# Mutating a minibinder against a Streptococcus mitis protein

The target is a NusB/RsmB/TIM44 domain-containing protein from Streptococcus mitis, possibly just one domain of it. Its site spans helices and neighbouring loops, with both nonpolar and charged side chains.

Target sequence: MVTKVETARSLALAVLEDVFITQAYSNIALNKHLKESQLSTADKSLVTELVYGTVARKLTLEWYLSHFIEDRDQLDSWLYVLLLMSAYQLRYLDKIPDHAVVNEAVELAKVRKKGSEKLVNAVLRRILREGWPDIASIKRKTSVIPLPILSQFG

Starting minibinder, 83 residues: MKDFEIELKEVSPSGKGDPEENLKAEIKNIQKLLKIYKKSKSEKVKNRIKQLIFQLEQFANELNDEELKEYVKYFKEEFKKIQ

Co-folded model of the target and the binder:
């Protein structure tokens, strides 16, 4: 049996892995995967939203996840990407029910590595239970003067 | 462009869970990529700069952080000069 059933979320995850792990450019990776896909127009639109939205919000999503994941280095890279994409949906896509986001993330994790879905479920349900950290709490720690911007160019 | 690929790994999430260090690393990487682009004019580097500046801009807006908005403005101006 083929263990990879193509869905909007499984395709978006593959694209996001290309972008975040192998450092492909988002528009190129997205176009490559969409060209080969048999997904409906609506599902392709969802893929596009998930890819560009997660890429655009990467720094914010990483900040949120840092409050729920103690040691990101202990996670497989694909698993971290899945959590980024799932957090994007929970935080920014109000029209998708939270339980659908969690269920799809759990299923994607099971397909990749049996047992990994337990962490996915625990992290995502904890976010839903505790709520999103206050983004404004970051501000005062990043008041570094822009010395790296001063023109020390070659 | 293998030096470019090594520098991009430094911008990737480190897993340390320190968003301030990740932000500083991203800012440093944009600056390095601008220097590389000025010399190479690579489309690959150009597209990466655009993506990173956009990510920084979205973050600066969500924080409503004026210092980060000034970084974004500076990077956009520098990028425009070398195109």
């Amino acid at each position: 049996m083929v263990t990879k059933v193509e869905t909007a979320r499984s395709l978006a995850l593959a694209v996001l892995e290309d972008v975040f792990i192998t450092q492909a450019y988002s528009n190129i990776a997205l176009n490559k995967h969409l060209k080969e896909s048999q997904l409906s127009t609506a599902d392709k639109s969802l893929v596009t939203e998930l890819v560009y939205g997660t890429v655009a919000r990467k720094l914010t999503l990483e900040w949120y996840l840092s409050h729920f994941i103690e040691d990101r280095d202990q996670l497989d890279s694909w698993l971290y990407v899945l959590l980024l994409m799932s957090a994007y949906q929970l935080r920014y896509l109000d029209k998708i029910p939270d339980h659908a986001v969690v269920n799809e993330a759990v299923e994607l994790a099971k397909v990749r590595k049996k047992g990994s879905e337990k962490l996915v479920n625990a992290v995502l349900r904890r976010i839903l239970r505790e709520g999103w950290p206050d983004i404004a709490s970051i501000k005062r720690k990043t008041s570094v003067i822009p010395l790296p911007i001063l023109s020390q160019f070659g | 462009m293998k030096d470019f690929e090594i520098e991009l790994k430094e911008v990737s999430p480190s897993g340390k869970g320190d968003p301030e260090e990740n932000l500083k690393a991203e800012i440093k990487n944009i600056q390095k990529l601008l220097k590389i682009y000025k010399k190479s004019k690579s489309e690959k580097v150009k597209n990466r700069i655009k993506q990173l500046i956009f990510q920084l801009e979205q973050f600066a807006n969500e924080l409503n952080d004026e210092e980060l908005k000034e970084y974004v403005k500076y990077f956009k101006e520098e990028f425009k000069k070398i195109q």

Every structure and outcome here is a computed estimate, and nothing has been measured. Each round mutates the best design so far, and its mutations carry forward only if the prediction improves.

## Round 1: Q51M/N64G

In the computational model, does Q51M/N64G tighten or loosen the complex?

Prediction: It tightens the complex. In the binder's helix 2, Q51 rests against target V55, while M51 also reaches target V19. Methionine plausibly suits these nonpolar valines better than an amide does. Loop residue N64 has no stable partner, and G64 only grazes target K139. Both mutations are kept, their separate contributions unknown.

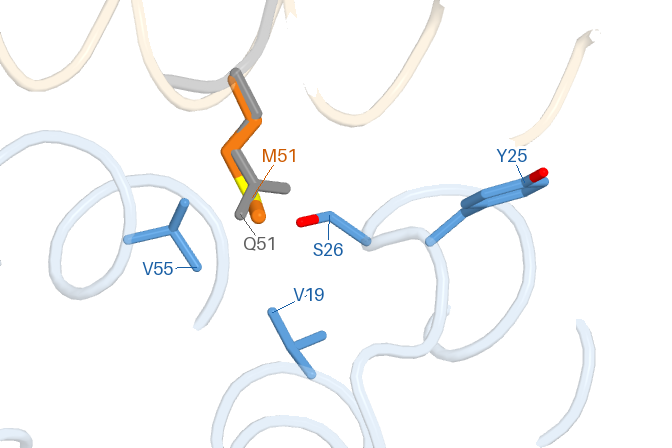
Q51M, with the old side chain gray, the new one orange, and target V19, Y25, S26 and V55 blue. Only one of the repeated predictions is pictured each time, with dashes for its possible hydrogen bonds; the discussion ignores those that don't recur across predictions.

## Round 2: S12Q/S14P/Q31E

Should I expect S12Q/S14P/Q31E to leave binding intact, or change it?

Prediction: Expect a change for the better. In helix 1, Q31 skims target I149, whereas E31 settles against target P148. Loop positions 12 and 14 make no lasting contact, but the binder shifts and its K16 gains hydrogen bonds to target R72 and L75. Proline may help by stiffening the loop. All three mutations carry forward.

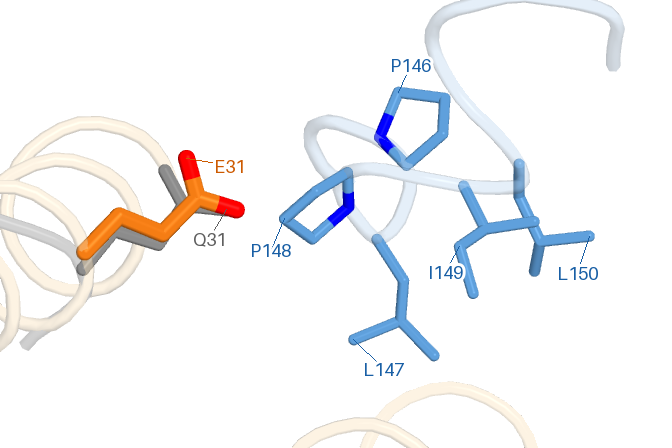
Q31E beside target P146 through L150.

## Round 3: P19A/K44S/L63M/E67Y

May I ask whether P19A/K44S/L63M/E67Y is bad news for binding?

Prediction: Yes, modelled binding weakens. Binder position 19 moves from target S66 to W63, while S44 stays on target Y25 and M63 on target I135. In helix 3, Y67 gives up glutamate's salt bridge to target R140 and hydrogen bond to target S143. The lost charge is one possible cause, and the set is discarded.

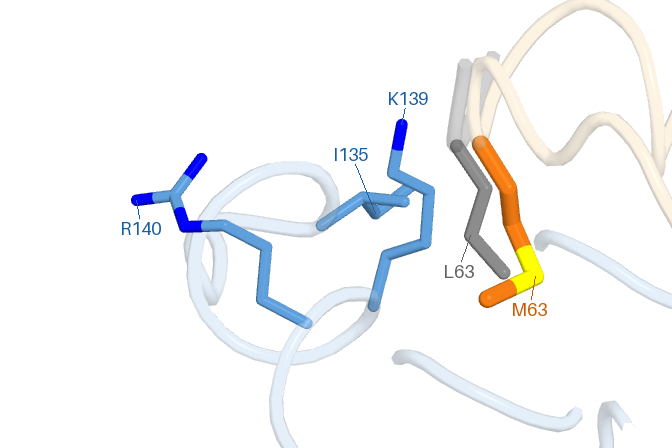
L63M near target I135, K139 and R140.

## Round 4: P19V/N22F/E26H/R48A

Could you tell me whether P19V/N22F/E26H/R48A improves affinity?

Prediction: Yes, computed affinity improves. Loop position 19 moves from target S66 to I138. In helix 1, F22 lies against target L59 and E62, where asparagine has no stable contact, and H26 sits more fully on target L59 than glutamate does. Covering these exposed nonpolar side chains probably helps. A48 loses arginine's hydrogen bond to target Q23, and in the shifted pose binder K16 leaves target R72, but binder E20 gains a salt bridge to target R140. All four mutations are kept.

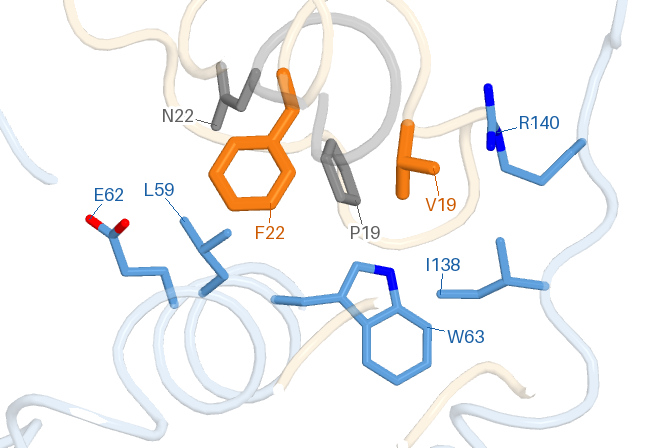
P19V/N22F with target L59, E62, W63, I138 and R140, the old binder overlaid on the new pose.

## Round 5: F4Y/E67D

Would F4Y/E67D outcompete the best design so far?

Prediction: No, it is expected to lose by a wide margin. Y4 loses phenylalanine's contact with target Q23. D67 hydrogen-bonds to target S143 instead of pairing with target R140, which binder L23 and L68 also leave. Aspartate keeps the charge but may lack the reach.

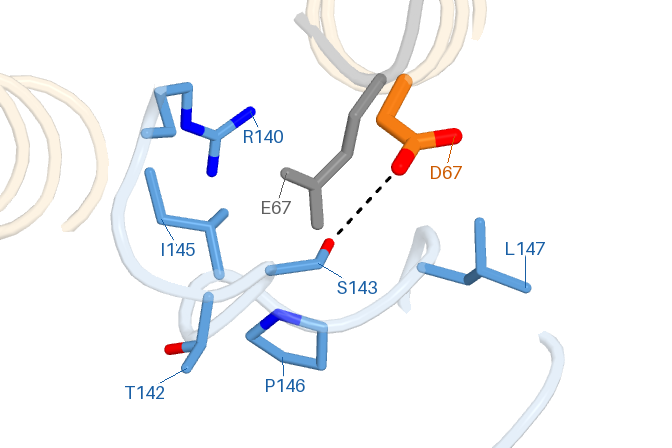
E67D near target R140, T142 and S143.

## Round 6: E20K/Y74E

How does E20K/Y74E fare against the best design so far?

Prediction: It fares far worse in the model. Binder E20 pairs with target R140 and hydrogen-bonds to the backbone of target K141, whereas K20 merely brushes target I145. This basic loop presumably disfavors lysine. In helix 3, E74 also loses tyrosine's contact with target P148.

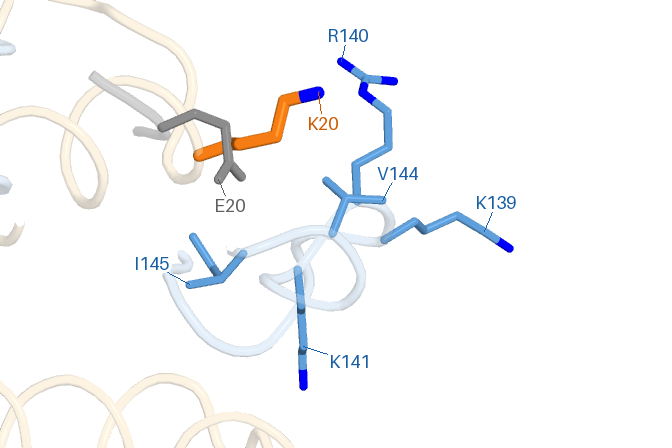
E20K beside target R140, K141, V144 and I145.

## Round 7: L8F/D18E/K44I

Does L8F/D18E/K44I tighten or loosen the modelled complex?

Prediction: It loosens it greatly. Binder position 8 stays unengaged. E18 loses aspartate's salt bridge to target K141, suggesting that length matters as well as charge in this binder loop. In helix 2, I44 still touches target Y25, but without K44's backbone hydrogen bond.

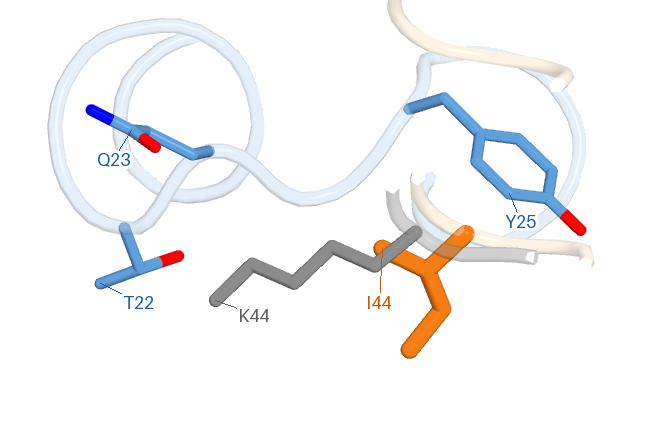
K44I with target T22, Q23 and Y25.

## Round 8: L8M/K44E/L68R

Should I expect L8M/K44E/L68R to change binding?

Prediction: Yes, expect it to be much worse. Binder position 8 remains idle, and E44 preserves the contacts with target Y25. In helix 3, L68 leans on target R140 but R68 does not, perhaps because like charges repel. Binder E20 also loses its salt bridge to that arginine.

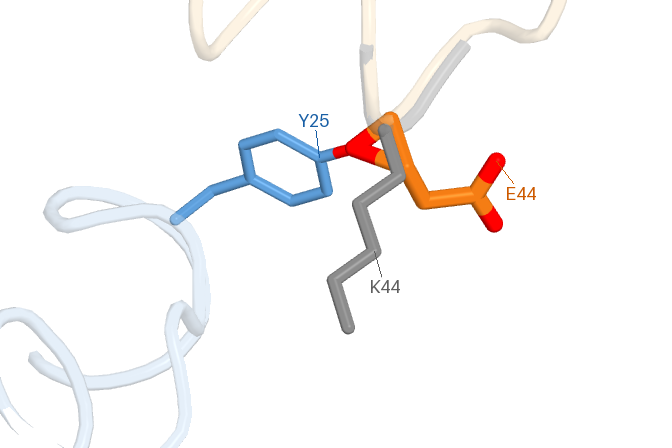
K44E beside target Y25, the old binder overlaid on the new pose.

## Round 9: F59N/L63G

Is F59N/L63G bad news for binding?

Prediction: Yes, very bad news in the model. In helix 2, F59 covers target L59, T60 and I135, and L63 meets target I135 and I138. The variant cannot be placed reliably, so its contacts are unknown. A small amide and a glycine probably strip away the interface's hydrophobic centre.

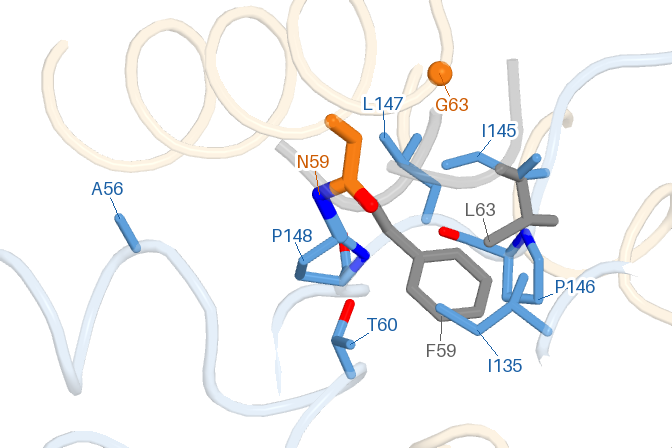
F59N/L63G with target A56, T60, I135 and I145 through P148.

## Round 10: V11D/Q58F

Would you tell me whether V11D/Q58F improves affinity?

Prediction: No, predicted affinity drops sharply. D11 loses valine's faint contact with target R72. In helix 2, F58 keeps glutamine's contact with target A56 and adds target R57, but binder E62 loses its salt bridge to that arginine. The ring may disturb the charged pair.

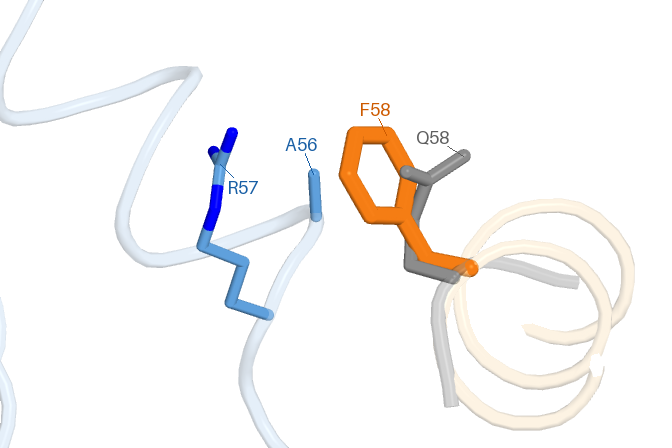
Q58F beside target A56 and R57.

## Round 11: K24E/L56I/E62T/E67I

Would K24E/L56I/E62T/E67I outcompete the best design so far?

Prediction: No, it would be expected to lose heavily. Binder K24 and L56 hardly engage the target. Binder E62, however, pairs with target R57 and hydrogen-bonds to target T60 and Y92, while binder E67 pairs with target R140. Removing both acids may explain why no trustworthy arrangement emerges.

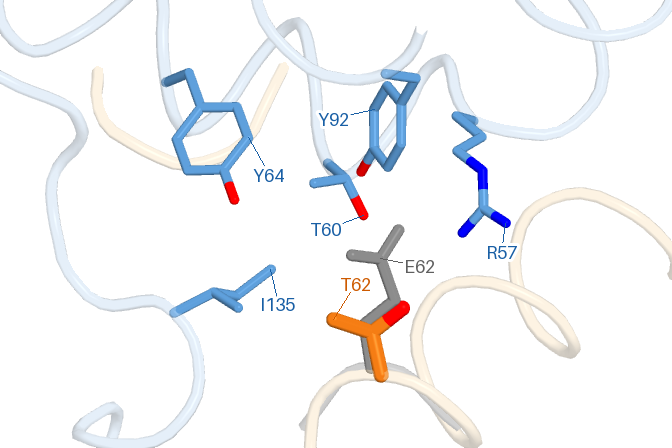
E62T with target R57, T60 and Y92, the variant overlaid on the earlier design's pose.

## Round 12: V11I/D18N

How does V11I/D18N compare with the best design so far?

Prediction: Its computed binding is far worse. I11 loses valine's glancing contact with target R72, and neutral N18 cannot keep aspartate's salt bridge to target K141. As with D18E, the missing bridge is a plausible cause, though neither mutation is tested alone.

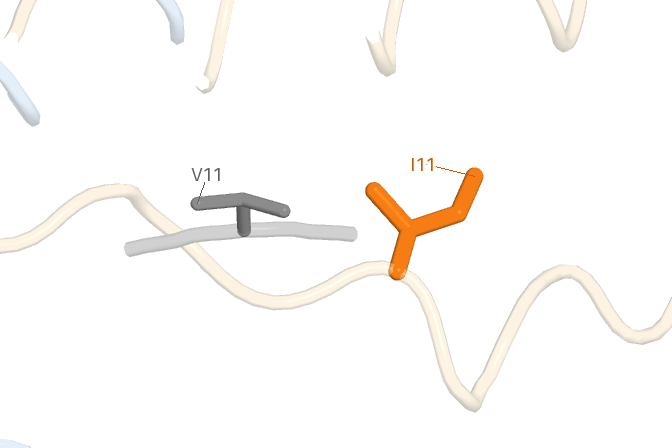
V11I, the old binder overlaid on the new pose, with no target residue near enough to draw.

## Round 13: E43K/Q55Y

In the model, does E43K/Q55Y tighten or loosen the complex?

Prediction: It loosens it markedly. Binder position 43 has no partner either way. In helix 2, Q55 hydrogen-bonds to the backbone of target V55. Y55 reaches target F20 but forfeits that bond, and binder M51 comes off target V55. The ring may be too bulky here.

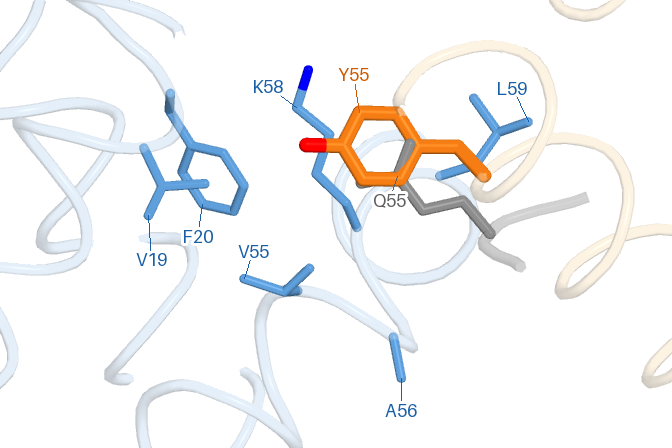
Q55Y among target F20, V55, K58 and L59.

## Round 14: E20K/Q55H/L63D/D65T

Will E20K/Q55H/L63D/D65T leave binding intact, or change it?

Prediction: Expect a large change for the worse. K20 and T65 lose the acids' salt bridges to target R140. D63 hydrogen-bonds to target T60 but loses leucine's contact with target I138. H55 retains the bond to target V55 yet leaves target A56 and L59. Lost charge pairing and poorer packing could both contribute.

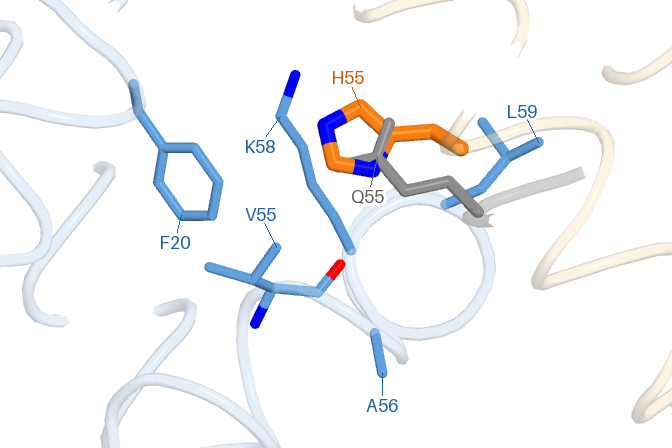
Q55H among target V55, A56, K58 and L59.

## Round 15: Q12L/E20L

May I ask whether Q12L/E20L is bad news for binding?

Prediction: Yes, modelled binding is much weaker. In the best design so far, loop residue Q12 hydrogen-bonds to the backbone of target I69 and R72, which leucine's side chain cannot do. L20 rests on target I145 in place of glutamate's bonds to target R140 and K141. Both positions appear to need their polar groups.

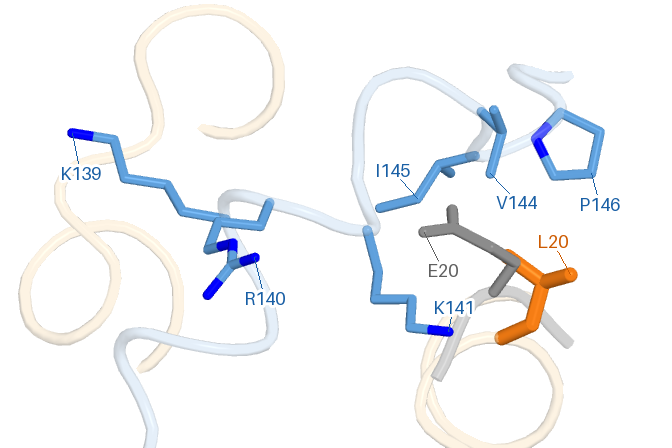
E20L near target R140, K141, V144 and I145.

## Round 16: K16Y/F59W/E67G

Could you say whether K16Y/F59W/E67G improves affinity?

Prediction: No, expected affinity falls steeply. The variant finds no dependable placement, so its contacts cannot explain why. Binder K16 only grazes target H67. Tryptophan may overfill F59's space against target L59, T60 and I135, and G67 removes an acid that pairs with target R140.

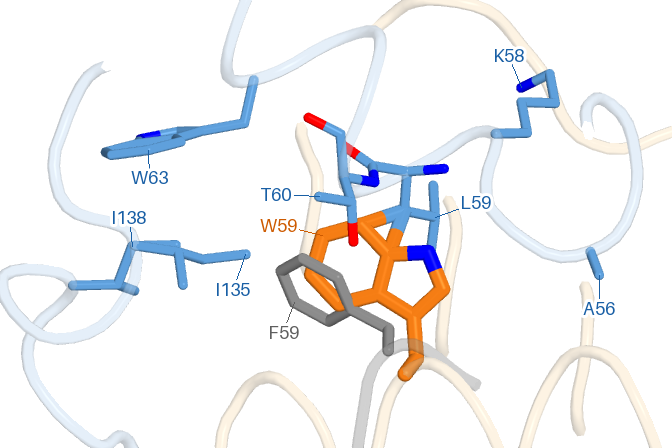
F59W among target L59, T60, W63, I135 and I138.

## Round 17: P13K/F54L/D65S

Would P13K/F54L/D65S outcompete the best design so far?

Prediction: No, it is predicted to fall far behind. Loop residue P13 nestles against target E62, W63 and S66, whereas K13 only skims target K58 and E62. L54 keeps phenylalanine's contact with target A56. S65 loses aspartate's salt bridge to target R140, and binder E20 loses its own. A looser loop and the lost charge pairs may share the blame.

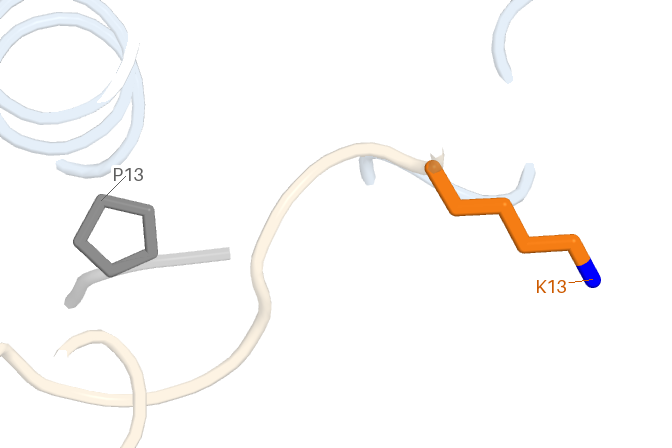
P13K, the old binder overlaid on the new pose, with no target residue near enough to draw.

## What this target wants

The best design overall comes from round 4 and is predicted to bind far better than the start. It carries S12Q/S14P/P19V/N22F/E26H/Q31E/R48A/Q51M/N64G.

Final sequence: MKDFEIELKEVQPPGKGDVEEFLKAHIKNIEKLLKIYKKSKSEKVKNAIKMLIFQLEQFANELGDEELKEYVKYFKEEFKKIQ

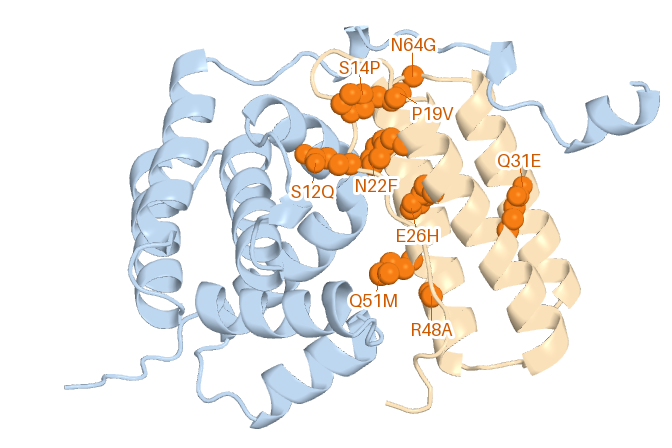
The final complex, with the target pale blue, the binder pale orange, and side chains that differ from the start as orange spheres.

Because mutations come in groups, preferences at single positions are inferences. The predictions favor a hydrophobic centre, with binder F59 and L63 against target L59, T60, I135 and I138. Around it, they favor binder M51 on target V55, the rings of binder F22 and H26 on target L59, and binder V19 on target I138.

They also favor acids of the proper length facing the target's basic residues: binder E20, D65 and E67 at target R140, binder D18 at target K141, and binder E62 at target R57. Binder Q12 and Q55 supply amides that bond to the target's backbone, while binder P13, K44, Y71 and Y74 add packing at the edges.

The predictions argue against positive charges facing target R140, against removing or resizing those acids, and against rings at binder positions 55 and 58. They also disfavor replacing binder F59 with a small polar residue or a larger ring, or binder L63 with glycine or an acid.